# Mutating a minibinder against 2-C-methyl-D-erythritol 4-phosphate cytidylyltransferase

The target is 2-C-methyl-D-erythritol 4-phosphate cytidylyltransferase from Bacteria candidate phyla.

Target sequence: MTNHVVIVAAGKGRRFGGNKQFFRIHGRPLLVYSALTLENHQKIDAMTLVVPQREIKRTRKIIKEFKLEKVRHIVAGGRRRQDSVLKGLKTITGRNGVVIIHDAARPLVSKIMIGRGISLCRKYKSVILGVHVHDTVKRVAHRLVRETIPRRDLFLVQTPQFYDLQTIRKAMVLADFRVEYTDEAAMLESIGWPVYAFQGDRYNIKVTNKSDLKFVRKLLA

Starting binder sequence: HLTSYQFAQMIQRKQKKAAREAGLTGVKFSIRKLDNGPWRAFPEFESLEDEAKYYAAYEKVLFG

Predicted structure:
Amino acid sequence: MTNHVVIVAAGKGRRFGGNKQFFRIHGRPLLVYSALTLENHQKIDAMTLVVPQREIKRTRKIIKEFKLEKVRHIVAGGRRRQDSVLKGLKTITGRNGVVIIHDAARPLVSKIMIGRGISLCRKYKSVILGVHVHDTVKRVAHRLVRETIPRRDLFLVQTPQFYDLQTIRKAMVLADFRVEYTDEAAMLESIGWPVYAFQGDRYNIKVTNKSDLKFVRKLLA
Amino acid sequence: HLTSYQFAQMIQRKQKKAAREAGLTGVKFSIRKLDNGPWRAFPEFESLEDEAKYYAAYEKVLFG
């Protein structure tokens, strides 16, 4: 049984104002923080990095600099996030195991999250991690509050997401890939496949804009 | 090439087949349009035990 990571780092970073995955914090590119955590995890066997085409040579240098020896493939991303994930999945040659899909923009993922997700995925086959909504949620249009949305069962989804390899491969064939999915869980939902949600980590934030960097910089070692 | 509604109908037919193969007679089926999204097929179960039996059958119907 082989556990393979697909690290998605192909996004344009428009809200960030550029290619955020390569922005250096404390001398390390943003993508390197989660890549090192995954590299140093006992249960991870191999990784694929999905990056913009023009960043492939730069990424090879980064892999050497930070000794990311479990990175077996670097591939160019596609137009949509789901296209980039598919390209990463196609590099996996094994038959069985857990596929871990992770956004490089989440540098603070922990070894505990990774280990728990792999273990839960063996039982549940499709596992996402996240946090419950703490603040009141409103639907707003044209500056007017339209409704208060009940938050009791609302869940803010993170990555890593954990999938049985055979399950996600079959789902990619069956689902209507013309539809744009925000994550692979949404794709599995579209074919009626069950996805199970567990507690993530409030510190496992996604760097979306430059103001997020001030927060993340304080938490990164 | 299926529309979003026709795709949901295809999924619902598979859900109904899985319920029959699991021996379940109390499953309610609906198709609803998600907010700003596609049509989606939903089964509703009388118990967690029935839901577990259903999903055991659904894997084979969907992927086998």

Every structure and binding outcome described here comes from a computer prediction, not from a measurement.

## Round 1: R40Q

Predicted affinity increases with R40Q. Arg40, on a strand of the binder, lies against the target's Glu189 and Ser190 and forms a salt bridge with Glu189. The neutral glutamine gives up the salt bridge but still touches both residues, and the binder's nearby Pro38 gains a contact with the target's Val179.

The charge pair is evidently dispensable, and the shorter side chain may let the strand settle closer to the target. This variant becomes the working design.

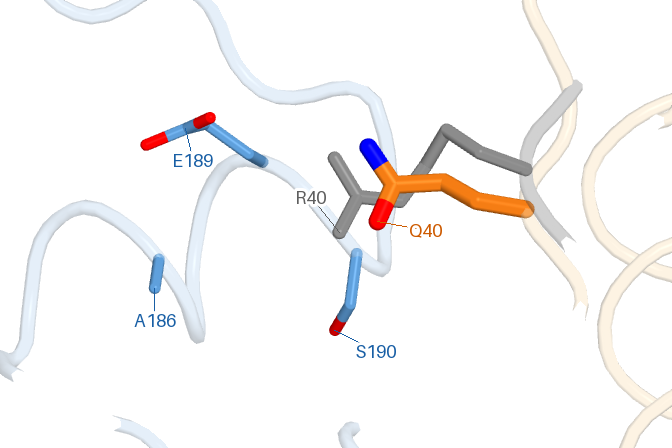
R40Q beside Glu189 and Ser190, with the old side chain in gray, the new one in orange and target residues in blue. The close-ups each come from a single predicted structure, whose polar contacts are dashed; the text follows the consensus of the predictions, so the two can differ.

## Round 2: F7M

F7M causes a large decrease in predicted affinity. Phe7, in the binder's first helix, rests against the target's Ala175, Asp176 and Ile191, whereas methionine reaches only Asp176. The binder's second helix is affected too: Leu62 and Phe63 lose touch with the target's Ile191, and Leu62 moves from Leu174 toward Lys170 and Trp193.

Methionine is hydrophobic, but a flexible chain is probably a poor substitute for a broad, rigid ring here. Phe7 stays.

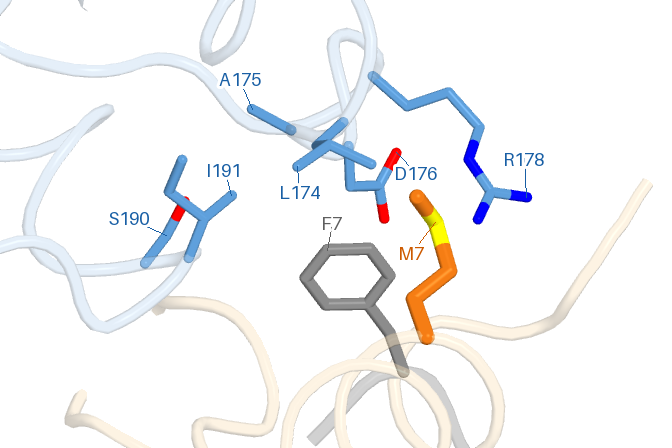
F7M with target residues Ala175, Asp176 and Ile191.

## Round 3: L2D + Y55M

With L2D + Y55M, predicted affinity decreases sharply. Leu2, in the binder's opening loop, makes a backbone hydrogen bond to the target's Arg178. Aspartate might seem a natural partner for arginine, yet Asp2 holds no lasting contact, and the binder's Thr3 takes up hydrogen bonding to Arg178.

In the second helix, Met55 still meets the target's Pro194, though without the flat ring that tyrosine offers a proline. Either change could be responsible, and neither is kept.

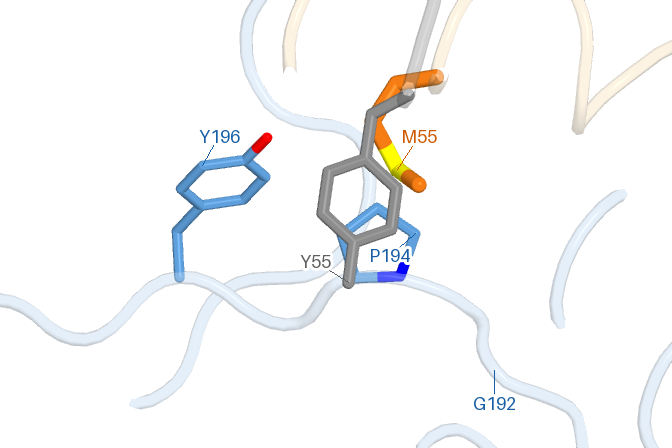
Y55M near target residues Gly192, Pro194 and Tyr196.

## Round 4: M10L + E59D + L62F

The combination M10L + E59D + L62F brings a steep decrease in predicted affinity. In the working design, Met10 grazes the target's Leu174, Glu59 lies along Trp193, and Leu62 sits against Leu174 and Ile191.

The variant cannot be placed reliably on the target, so its contacts are unknown. Phenylalanine could crowd the space that leucine fills, and aspartate has less reach than glutamate, but the effects cannot be separated. The working design is unchanged.

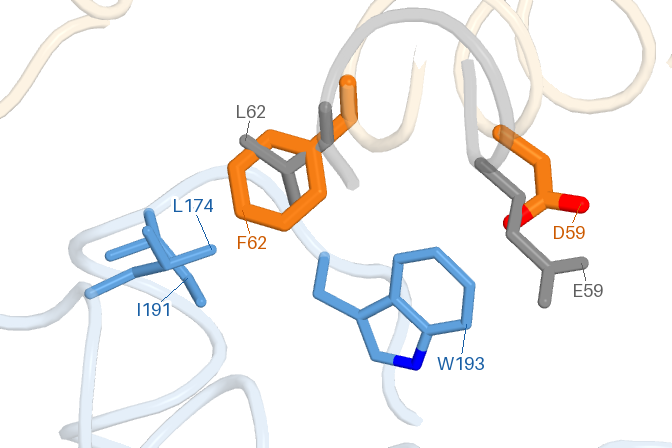
L62F and E59D with target residues Leu174, Ile191 and Trp193.

## Round 5: Q6E + P38E + P43T

Q6E + P38E + P43T increases predicted affinity. Binder positions 6 and 43 have no persistent contact with the target before or after, and Glu38 touches the target's Val179 just as Pro38 does.

The contacts therefore do not explain the gain. Both prolines sit in a strand, where their inability to donate a backbone hydrogen bond is often unfavorable, so replacing them may steady the binder's fold. No single mutation can be credited, and all three enter the working design.

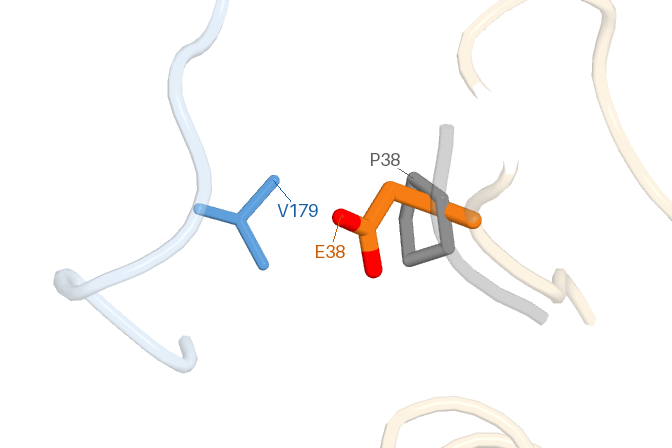
P38E next to the target's Val179.

## Round 6: E38S + Y58V + E59Q

Predicted affinity decreases greatly under E38S + Y58V + E59Q. The binder's Ser38 and Gln59 preserve the contacts with the target's Val179 and Trp193, respectively. The clearest difference is at binder position 58, where tyrosine hydrogen-bonds to the backbone of the target's Ile191 and covers Gly192. Valine only brushes Gly192 and Pro194. The binder's Leu62 also shifts from Ile191 to Trp193.

Losing the tyrosine's reach and hydroxyl group is a plausible cause, although Y58V is not tested alone. The set is discarded.

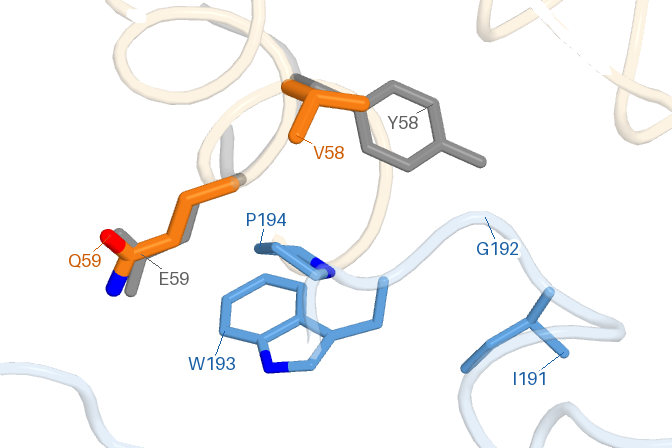
Y58V and E59Q with target residues Ile191, Gly192, Trp193 and Pro194.

## Round 7: F7Y

Adding a hydroxyl to the binder's ring with F7Y decreases predicted affinity. Tyr7 gains a hydrogen bond to the backbone of the target's Leu174 and stays against Asp176, but it loses the phenylalanine's contacts with Ala175 and Ile191.

Methionine gives up the same contacts, which suggests that nonpolar packing there is worth more than the new hydrogen bond. The working design retains Phe7.

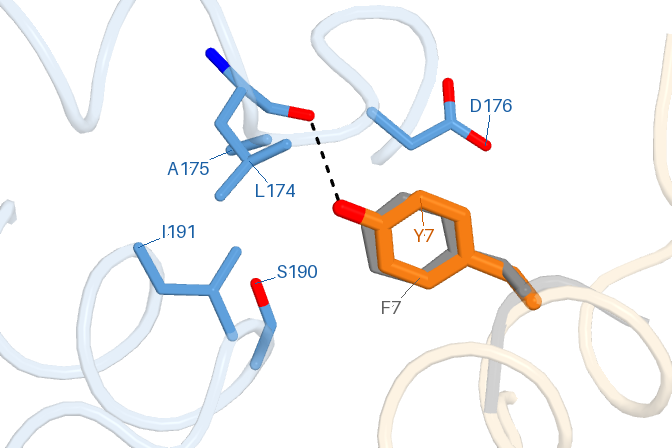
F7Y among target residues Leu174, Ala175, Asp176 and Ile191.

## Round 8: D50E + E51R

D50E + E51R yields an increase in predicted affinity. Neither of the original residues, both in the binder's second helix, engages the target consistently. Glu50 remains out of contact, while Arg51 makes a glancing approach to the target's Tyr196.

So light a touch is a thin explanation. Glutamate favors a helix more than aspartate does, and the charge reversal at position 51 may also help. Both mutations are carried forward.

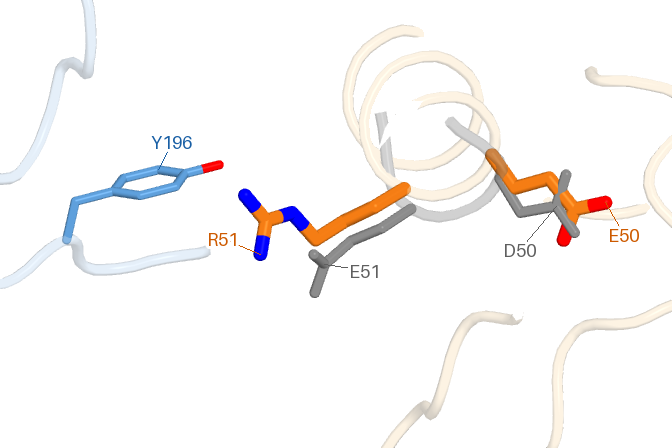
E51R and D50E, shown with the target's Tyr196.

## Round 9: L62I

Predicted affinity is essentially unchanged by L62I. Near the end of the binder's second helix, isoleucine keeps the leucine's contact with the target's Leu174 and exchanges Ile191 for Trp193.

This hydrophobic patch seems to accept either shape of aliphatic side chain. The result also suggests that Leu62 leaving Ile191 does not by itself explain the losses in rounds 2 and 6. With nothing gained, Leu62 stays.

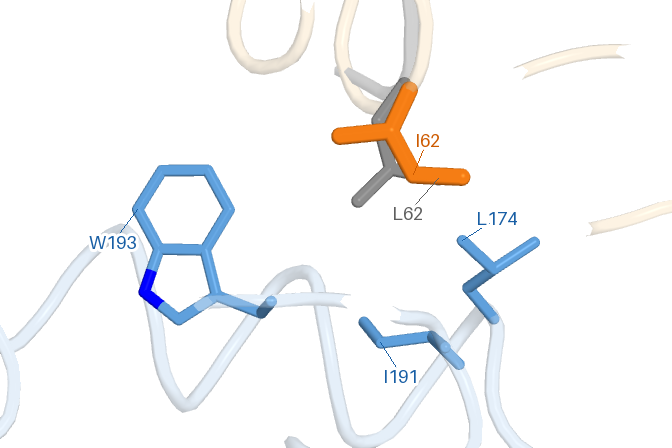
L62I with target residues Leu174, Ile191 and Trp193.

## Round 10: R51G

R51G decreases predicted affinity. With no side chain at this position, the binder loses its faint contact with the target's Tyr196.

Glycine also tends to destabilize helices, so the cost could come from the binder's fold as much as from the interface. Arg51 remains in the working design.

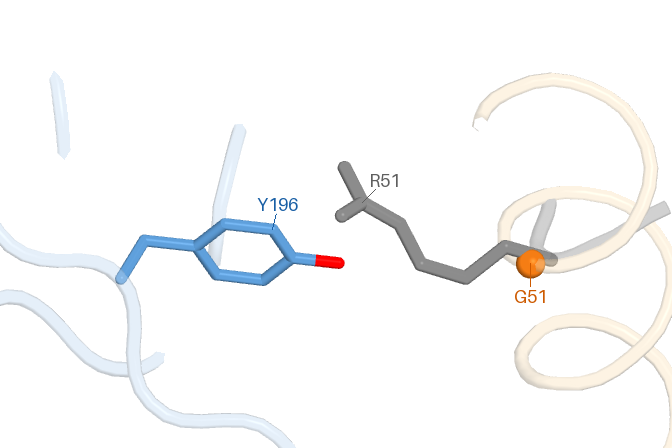
R51G near the target's Tyr196.

## Round 11: M10A

Trimming the binder's first helix with M10A leaves predicted affinity about where it is. The methionine's marginal contact with the target's Leu174 disappears, and the binder's Phe63 picks up a contact with the target's Thr167.

Met10 appears to contribute little, and alanine suits a helix well. The mutation offers no advantage and is not adopted.

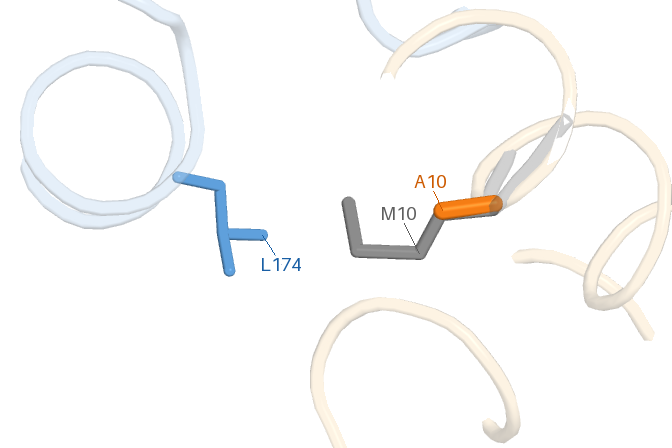
M10A beside the target's Leu174.

## Round 12: F7L + Q15R

A large decrease in predicted affinity follows F7L + Q15R. In the working design, Phe7 sits against the target's Ala175 and Ile191, while Gln15, farther along the same helix, only skims Gly192. The prediction finds no dependable binding position for the variant.

Methionine and tyrosine are both unfavorable at position 7, so leucine is the natural suspect, but Arg15 may share the blame. Both mutations are dropped.

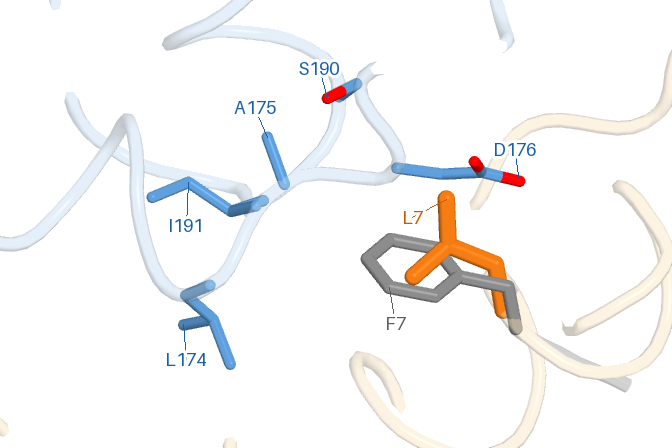
F7L, with the variant overlaid on the working design's pose, near target residues Ala175 and Ile191.

## Round 13: E38Q + R51K + E59D

Together, E38Q + R51K + E59D decrease predicted affinity. The binder's Gln38 still touches the target's Val179, and Asp59 still meets Trp193. Lys51 keeps the arginine's positive charge but not its light contact with the target's Tyr196.

That loss echoes R51G and hints that arginine's longer, flat-ended side chain is useful. The lost charge at position 38 or the shorter side chain at 59 could also matter. None of these mutations is retained.

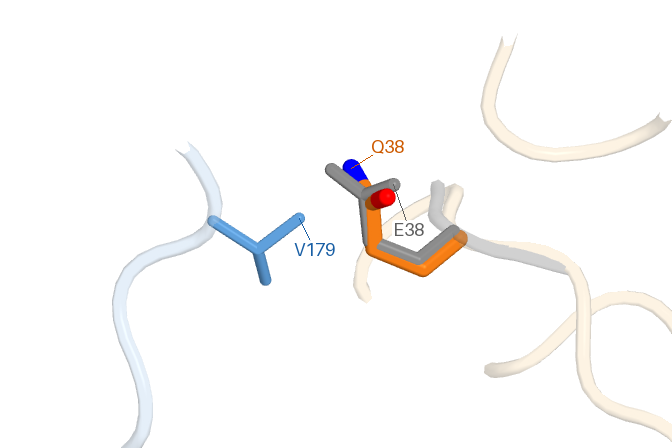
E38Q next to the target's Val179.

## Round 14: H1E + Y58I + F63Y

For H1E + Y58I + F63Y, predicted affinity decreases substantially. All of the replaced binder residues engage the target: His1 lies against Arg178 and hydrogen-bonds to it, Tyr58 bonds to the Ile191 backbone, and Phe63 nestles among Lys170, Ile191 and Trp193.

The variant's placement is too uncertain to assign new contacts. Like valine in round 6, isoleucine cannot supply the hydrogen bond of Tyr58, though the other mutations may contribute as well. The working design stands.

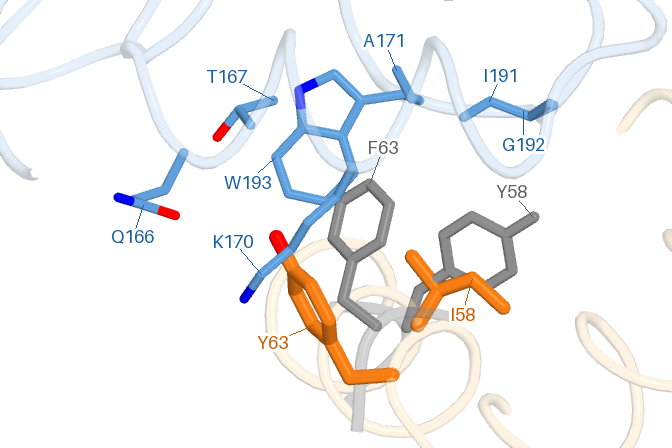
F63Y and Y58I, with the variant overlaid on the working design's pose, near target residues Lys170, Ile191, Gly192 and Trp193.

## Round 15: F63E

Predicted affinity decreases with F63E. The binder's Phe63 contacts the target's Lys170, Ile191 and Trp193, whereas glutamate keeps only a fleeting touch on Lys170. Elsewhere in the binder, Phe7 gains a contact with the target's Leu174, and Leu62 slides from Ile191 to Trp193.

A nearby lysine might seem to invite an acidic residue, but no salt bridge appears. The site probably needs nonpolar bulk more than a complementary charge, and Phe63 is kept.

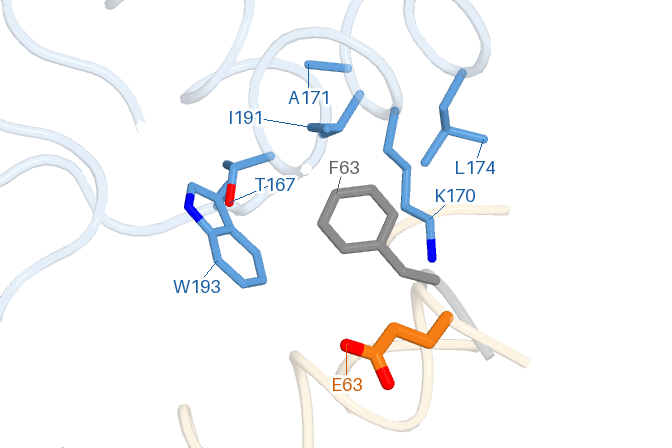
F63E with target residues Lys170, Ile191 and Trp193.

## Round 16: L2V + Y55D

L2V + Y55D produces a large decrease in predicted affinity. The binder's Val2 preserves the backbone hydrogen bond to the target's Arg178. Asp55 still touches the target's Pro194 and even adds a hydrogen bond to Tyr196.

The contacts alone do not account for the drop. Both this round and round 3 remove the Tyr55 ring, so its stacking against proline may matter, but both also replace Leu2. The pair is not carried forward.

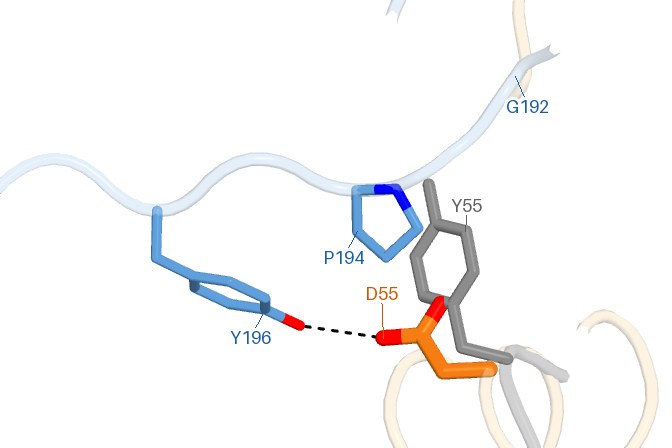
Y55D near target residues Gly192, Pro194 and Tyr196.

## The resulting design

The best design overall is the one reached in round 8, carrying Q6E + P38E + R40Q + P43T + D50E + E51R. Its predicted affinity is far higher than that of the starting binder, and its interface is modelled with confidence.

Final binder sequence: HLTSYEFAQMIQRKQKKAAREAGLTGVKFSIRKLDNGEWQAFTEFESLEERAKYYAAYEKVLFG

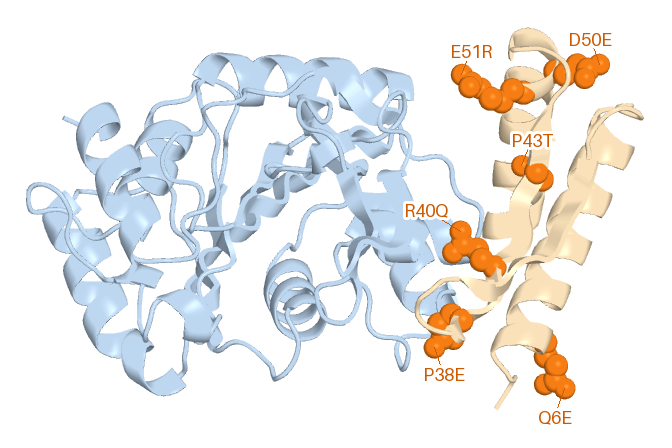
The whole final complex, with the target in pale blue, the binder in pale orange and the side chains that differ from the start as orange spheres.

## What this target wants from a binder

The predictions favor a largely hydrophobic cluster around the target's Ile191, formed by the binder's Phe7, Ile11, Leu62 and Phe63. Phenylalanine is preferred to methionine or tyrosine at position 7, and to glutamate at 63. Position 62 accepts leucine or isoleucine, while Ile11 is never varied.

Alongside this cluster, the binder's Tyr58 hydrogen-bonds to the target's Ile191 backbone, Glu59 lies on Trp193 and Tyr55 meets Pro194. The binder's His1 and Leu2 hold the target's Arg178. The predictions favor keeping all of these, though each is changed only in combination with other mutations.

The gains come from the edges of the interface and beyond. Neutral glutamine is favored over arginine at binder position 40, and arginine over glycine at 51. The sets that remove the strand prolines and reverse the charge at 51 also score well in prediction, while position 10 tolerates a side chain as small as alanine.

The changes to avoid are those that trade away the binder's aromatic packing, even when they offer a new hydrogen bond or an apparently matching charge.